Designing a minibinder for a bacterial putative pterin-4-alpha-carbinolamine dehydratase

Target sequence: MELSEKKCISCEGAGSALADEEVEAMLMQIPGWEVSGIRIERTFRLSNFVEAMKLANQIAEIAEQENHHPDLHISWGKVRVELSTHSVGGLSENDFIVAAKINKIWDREEHEQAI

Starting binder sequence: SLLDWLGKDGEIIIKNDDDYVYITLEANGKTYRAVRNKKTGEYYVSSDDDEGIDEFLKLLYYLGYYYFYKYFR

Here is the predicted structure of the unmutated complex.
């Protein structure tokens, strides 16, 4: 099952953060994301502020459906997304599931605008 | 328009902890903040001045549909 097809599950008392080897393997499934400390992040570039807000709202919909919410930095033509799991003090599979769903939205939009 | 008010230097920052959603807008040299309690639905809004507060609330409505507005009503 692809990451983008999985459902986030509660990490409440569920375990520890992913090990570095697990993170590296999962990172290969979400191109464009990189590790920054105890989180993963990706910056998406867009044409203007309206397009940035549109993406931010799409990300918010995913976050609500999965009950797993990224931090967002939204400015003219840019959205930076940061994911981590506070309950484990690091990264969990949920971070990668949400990242993959965001990539799926982005890839669909980018494909429609491809040159 | 809202876009004209934001300019190219506007930035929205959305952060989460276990209990709260924090939204900060920095625009036109001013800062506007909203905080929502995830468990109770209570929210608070503050700003450096009153002039941009209506525009900030409009932005919250548009942007915060799933983070903020959904829990208003």

All structures and binding outcomes here are computed, and none has been tested by experiment.

Answer with up, down, or flat: how do the binder replacements I13V, N16K, Y62N and Y71F affect predicted binding relative to the parent, the best design so far?

Prediction: Down. In the binder's first strand, V13 still rests on target H73, but K16 trades hydrogen bonds to target P70 and D71 for one to H69. In the second helix, N62 loses target M53 and N57, while F71, lacking a hydroxyl, gives up a hydrogen bond to target E64 and lies against A60 and H69. The lost polar contacts may contribute. The starting design remains the parent.

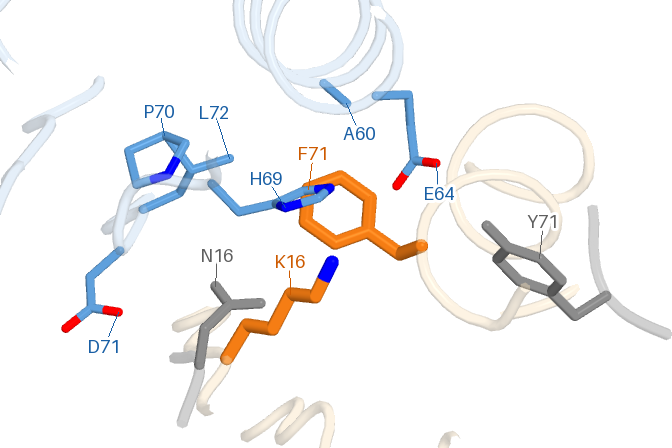
N16K and Y71F near target A60, E64, H69, P70 and D71, with old side chains gray, new ones orange and target residues blue. These views use one predicted model apiece and draw its polar contacts as dashes; a bond that most other predictions lack is treated as absent in the text.

Is the candidate with L6Y, E11D, I14V and Y67V predicted to bind more strongly?

Prediction: No, it appears to bind more weakly. Y6, in the first helix, no longer reaches target F49, the shorter D11 only grazes target S75, and V67 loses target A60. V14 keeps its backbone hydrogen bond and packing with target L72, so thinner coverage elsewhere is the likelier cause. The parent stays.

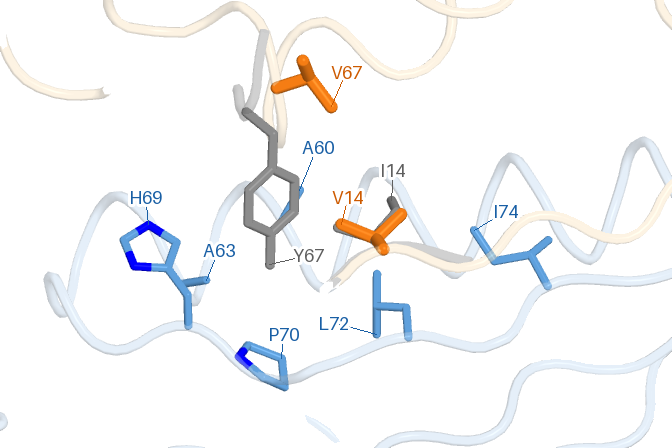
I14V and Y67V near target A60, L72 and I74.

How do L3I, L6M, G7L and Y66L alter predicted recognition of the target?

Prediction: Recognition worsens. I3 and M6 let go of target V50 and F49, and L66 loses the tyrosine's contacts with target A60, E61 and E64. Loop residue L7 reaches target F49, but neighbouring K8 leaves target W76. The new hydrophobic contact apparently cannot offset losses from both helices, and the candidate is dropped.

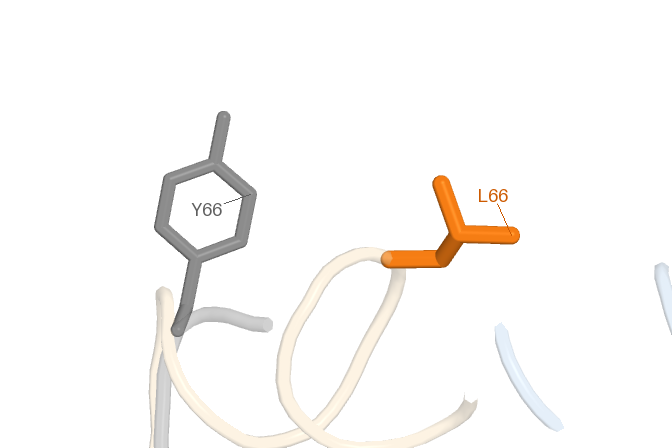
Y66L, with the old binder laid onto the new pose and no target residue near enough to draw.

Up, down, or flat: what do L3M, K8M, K15M and G64E do to predicted binding?

Prediction: Down. M3 moves from target V50 to F49, while M8 and M15 preserve contact with target W76 and D71. The binder's new E64 finds no stable partner and adds negative charge to a helix facing the target's acidic E61 and E64, which may be unfavorable. Binder I14 also stops packing against target L72, and N16 loses its bond to target P70. Nothing is carried forward.

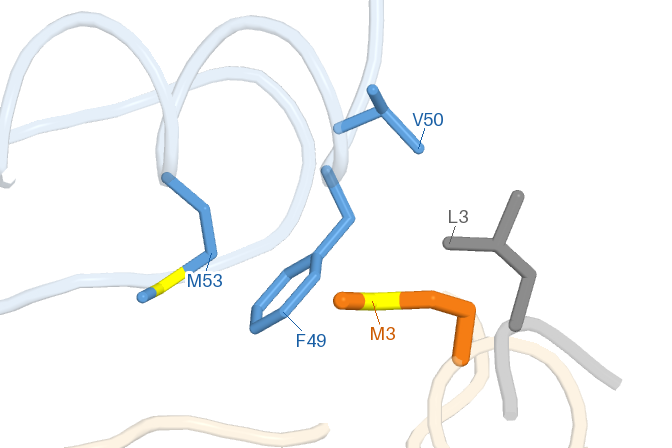
L3M beside target F49, V50 and M53.

Should E11R and I12M make the modelled binding stronger?

Prediction: No, it appears comparable. R11 lies against target S75 as glutamate did, despite the reversed charge. M12 loses side-chain packing with target F49 and I74 but retains the backbone hydrogen bond to I74, and binder I14 now touches that residue. Intact strand pairing and this extra contact may cushion the loss. The parent is retained.

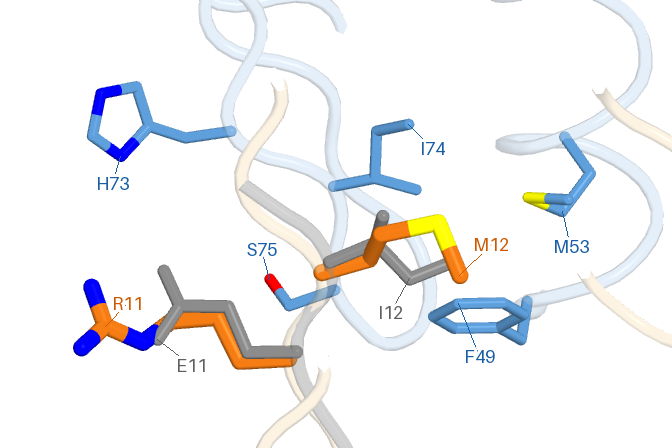
I12M and E11R near target F49, H73, I74 and S75.

What happens to predicted recognition with K15Y and Y62L?

Prediction: Recognition is essentially unchanged. Y15 takes over the lysine's contact with target D71, suggesting that positive charge is dispensable here. L62 only brushes target M53 and N57, where tyrosine gave packing and a backbone hydrogen bond. The contacts do not explain why that costs so little. Neither replacement is adopted.

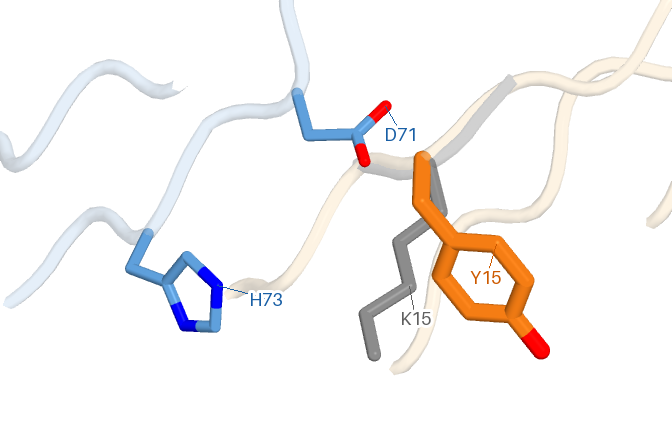
K15Y beside target D71 and H73.

Does predicted binding go up, go down, or stay flat with E11Y and L63M?

Prediction: Down. Y11 maintains contact with target S75, but M63, in the second helix, scarcely reaches target M53, against which leucine was seated. Branched leucine may fill this spot better than flexible methionine, although the pair does not separate the effects. The parent stays.

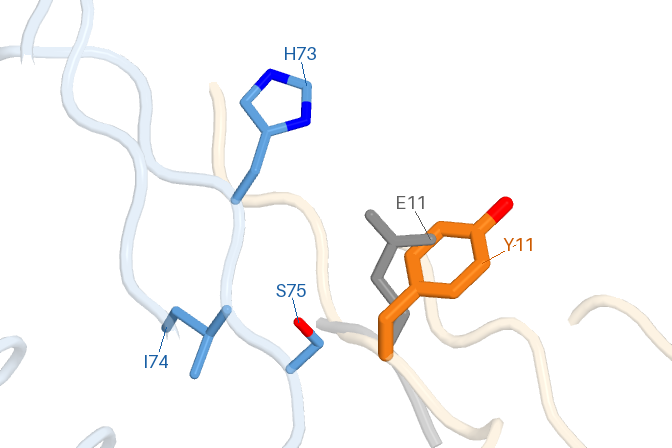
E11Y near target H73, I74 and S75.

Is the candidate with L3M and G64K expected to bind more strongly?

Prediction: Yes, it appears to bind more strongly. Leucine touched only target V50, whereas M3 spreads across F49, V50 and M53, and binder I12 gains contact with M53 too. A long, flexible, nonpolar chain plausibly suits this hydrophobic patch. K64 merely grazes target N57, as glycine did, though it could favor the helical shape or complement the target's acidic residues. L3M also appeared in a candidate that fared worse, so it cannot take sole credit. Both replacements enter the new parent.

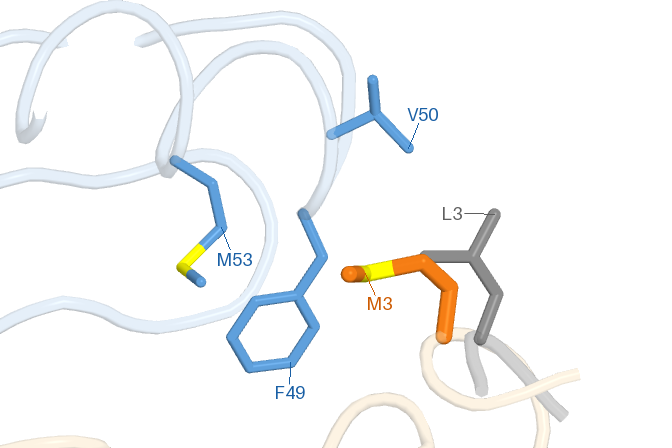
L3M beside target F49, V50 and M53.

How do E11P, I14L, L63F and Y66K change the way the binder is predicted to recognise the target?

Prediction: Recognition worsens sharply. Locally, P11 meets target H73, L14 adds target I74, F63 retains target M53, and K66 loses the tyrosine's light contacts. But the binder shifts, taking M3 off target F49 and V50 and K8 off W76, and bringing binder D18 near the like-charged target E12. Proline may distort the start of the strand, though any of the replacements could contribute. All are discarded.

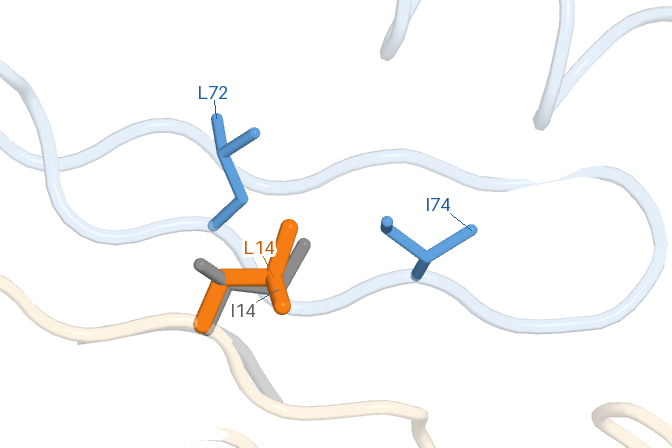
I14L beside target L72 and I74.

Answer with up, down, or flat: how do L6Y and N16H affect predicted binding?

Prediction: Down. Y6 holds onto target F49 and H16 onto target H69, but the backbone hydrogen bond from position 16 to target D71 disappears. The binder changes position, with I12 losing its packing against target M53 and I74, and I14 against L72. Compact asparagine may secure this end of the strand better than a ring does. The parent stays.

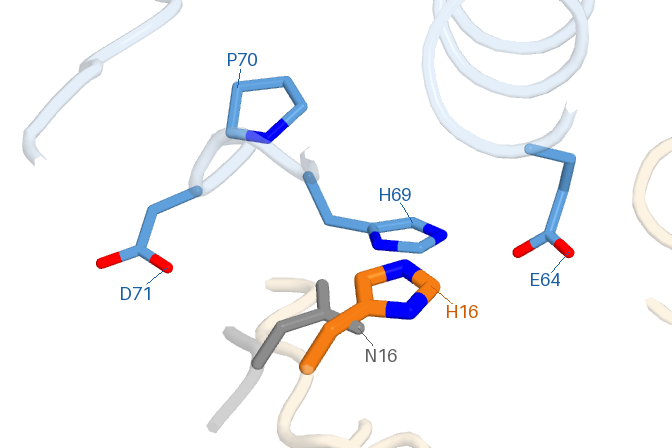
N16H near target H69, P70 and D71.

Are I13F, I14F, D17P and L59V predicted to strengthen binding?

Prediction: No, the candidate appears to bind more weakly. F13 keeps target H73, and F14 keeps target L72 while adding I74. Binder E11 even gains a hydrogen bond to target H73. Position 17, in a loop, has no lasting contact either way. The visible loss is in the second helix, where the shorter V59 hardly reaches target M53, and this may outweigh the gains. The candidate is set aside.

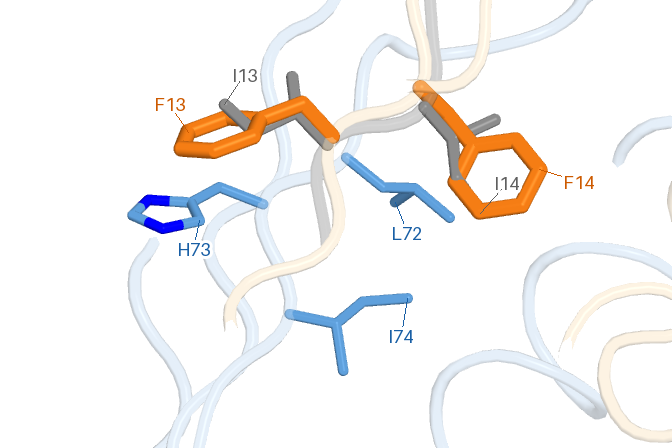
I14F and I13F against target L72, H73 and I74.

How does predicted recognition respond to G10A, E11Y, K15P and Y62I?

Prediction: Recognition is about the same. The methyl group of loop residue A10 settles against target F49, Y11 rests on target S75, and I62 preserves the tyrosine's contacts with target M53 and N57. However, P15 largely withdraws from target D71, and binder I12 and I13 lose target M53 and H73, respectively. Gains and losses may cancel. The parent is unchanged.

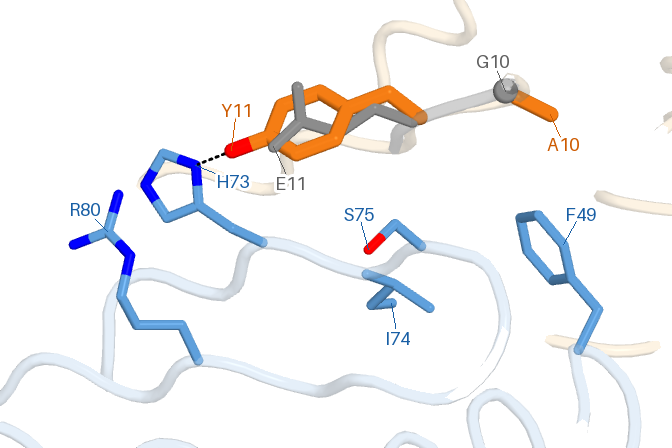
G10A and E11Y near target F49, H73, I74 and S75.

Up, down, or flat: where do K64T and Y66L take predicted binding?

Prediction: Down. Both second-helix positions had only glancing contacts, and now have none that persist. The binder shifts so that Y67 and F68 meet target N57, while I12 and L59 lose target M53. The replaced residues may help position the helix despite touching the target so lightly. Neither replacement is kept.

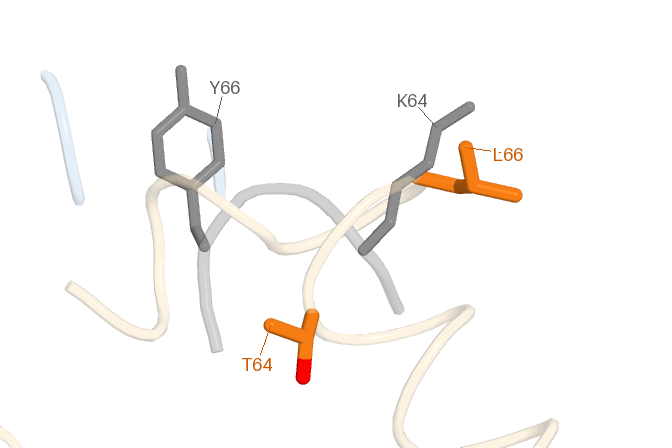
Y66L and K64T, with the old binder laid onto the new pose and no target residue near enough to draw.

Is the candidate with L6F and K64Y predicted to bind more strongly?

Prediction: No, it appears to bind more weakly. F6 still lies against target F49, while Y64 loses the lysine's faint contact with target N57. Binder M3 leaves target V50, and I12 stops packing against target M53 and I74. The ring at position 6 may crowd its neighbours, or the lost lysine may matter. The parent stays.

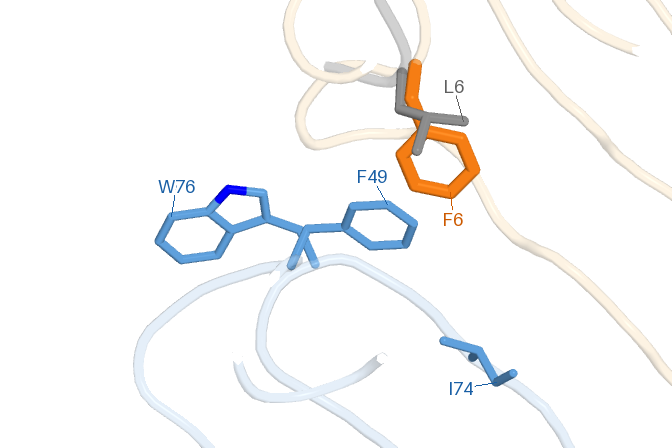
L6F near target F49, I74 and W76.

How do M3L, L6D, E11Y and K70R alter predicted recognition?

Prediction: Recognition worsens. L3 gives up target F49, V50 and M53, and D6 barely reaches F49, its charge a poor match for a greasy surface. Y11 remains peripheral. R70, although still positive, fails to reproduce the lysine's salt bridge to target E64. Binder W5 picks up target F49, apparently without compensating. None of the replacements is retained.

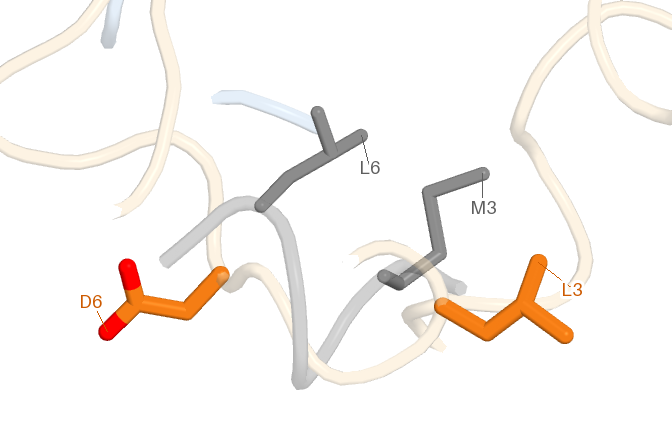
M3L and L6D, with the old binder laid onto the new pose and no target residue near enough to draw.

Is predicted binding up, down, or flat with I14L, L63W, K64M and Y67K?

Prediction: Down, by a wide margin. L14 stays paired with target L72, but W63 loses target M53 and M64 has no stable partner. K67 trades packing against target A60 and L72 for a backbone hydrogen bond to N57. The binder shifts, and I12 and L59 also leave target M53. Tryptophan may be too bulky here, though I14L appears in both steep declines and cannot be cleared. The parent stays.

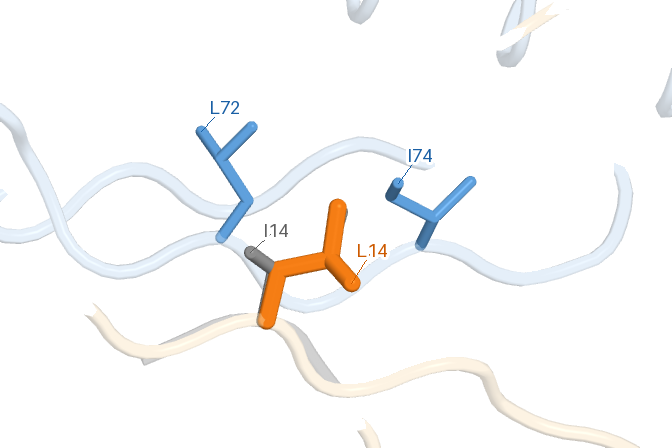
I14L beside target L72 and I74.

Are G10A, V45I, S47G and E55M expected to make the binder bind more strongly?

Prediction: Yes, it appears to bind more strongly. A10 rests on target F49, where glycine only skimmed the surface, and alanine may also stiffen the loop. I45 and G47 in the fourth strand and M55 in the second helix have no steady contact with the target, like their predecessors, so any effect is presumably through the binder's fold. G10A earlier belonged to a flat candidate, so the gain cannot be assigned to it alone. All of these replacements are carried forward.

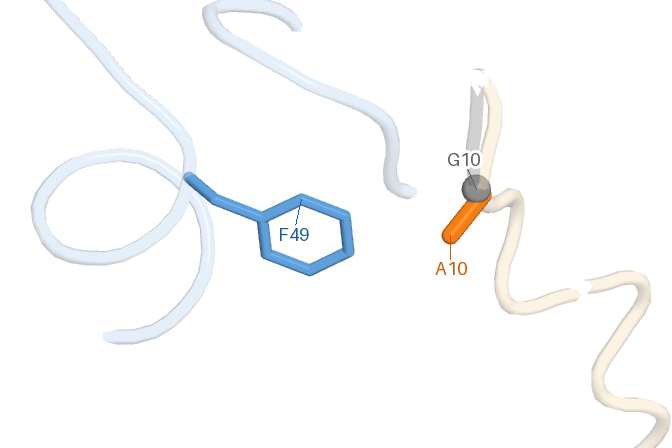
G10A beside target F49.

This candidate is the best overall, combining L3M, G10A, V45I, S47G, E55M and G64K. Its interface is modelled with confidence, and its predicted binding is far better than the starting design's.

Final binder sequence: SLMDWLGKDAEIIIKNDDDYVYITLEANGKTYRAVRNKKTGEYYISGDDDEGIDMFLKLLYYLKYYYFYKYFR

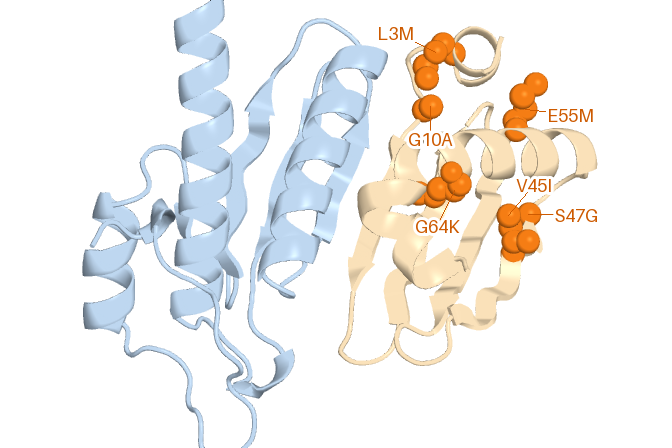
The final complex, with the target pale blue, the binder pale orange and side chains that differ from the start as orange spheres.

For this target, the predictions favor a binder strand paired with the target's L72 and I74 through the backbones of I14 and I12, with N16 hydrogen bonding to target P70 and D71. They also favor nonpolar cover over target F49, V50 and M53: methionine at binder position 3, leucine at 6, alanine at 10, isoleucine at 12, and leucines at 59 and 63. Along the second helix, they favor keeping tyrosines at 66 and 67 and lysine at 70 toward target A60 and E64, together with lysine at 64. Binder positions 11, 15 and 62 appear more tolerant.

The predictions argue against charge or aromatic rings at binder position 6, larger residues at 16, a shorter chain at 59, and replacing L63 or K64. Since these changes came in combinations, each warning is an inference. Above all, the predictions favor preserving the strand pairing and hydrophobic cover together, as a new local contact seldom helps when these are disturbed.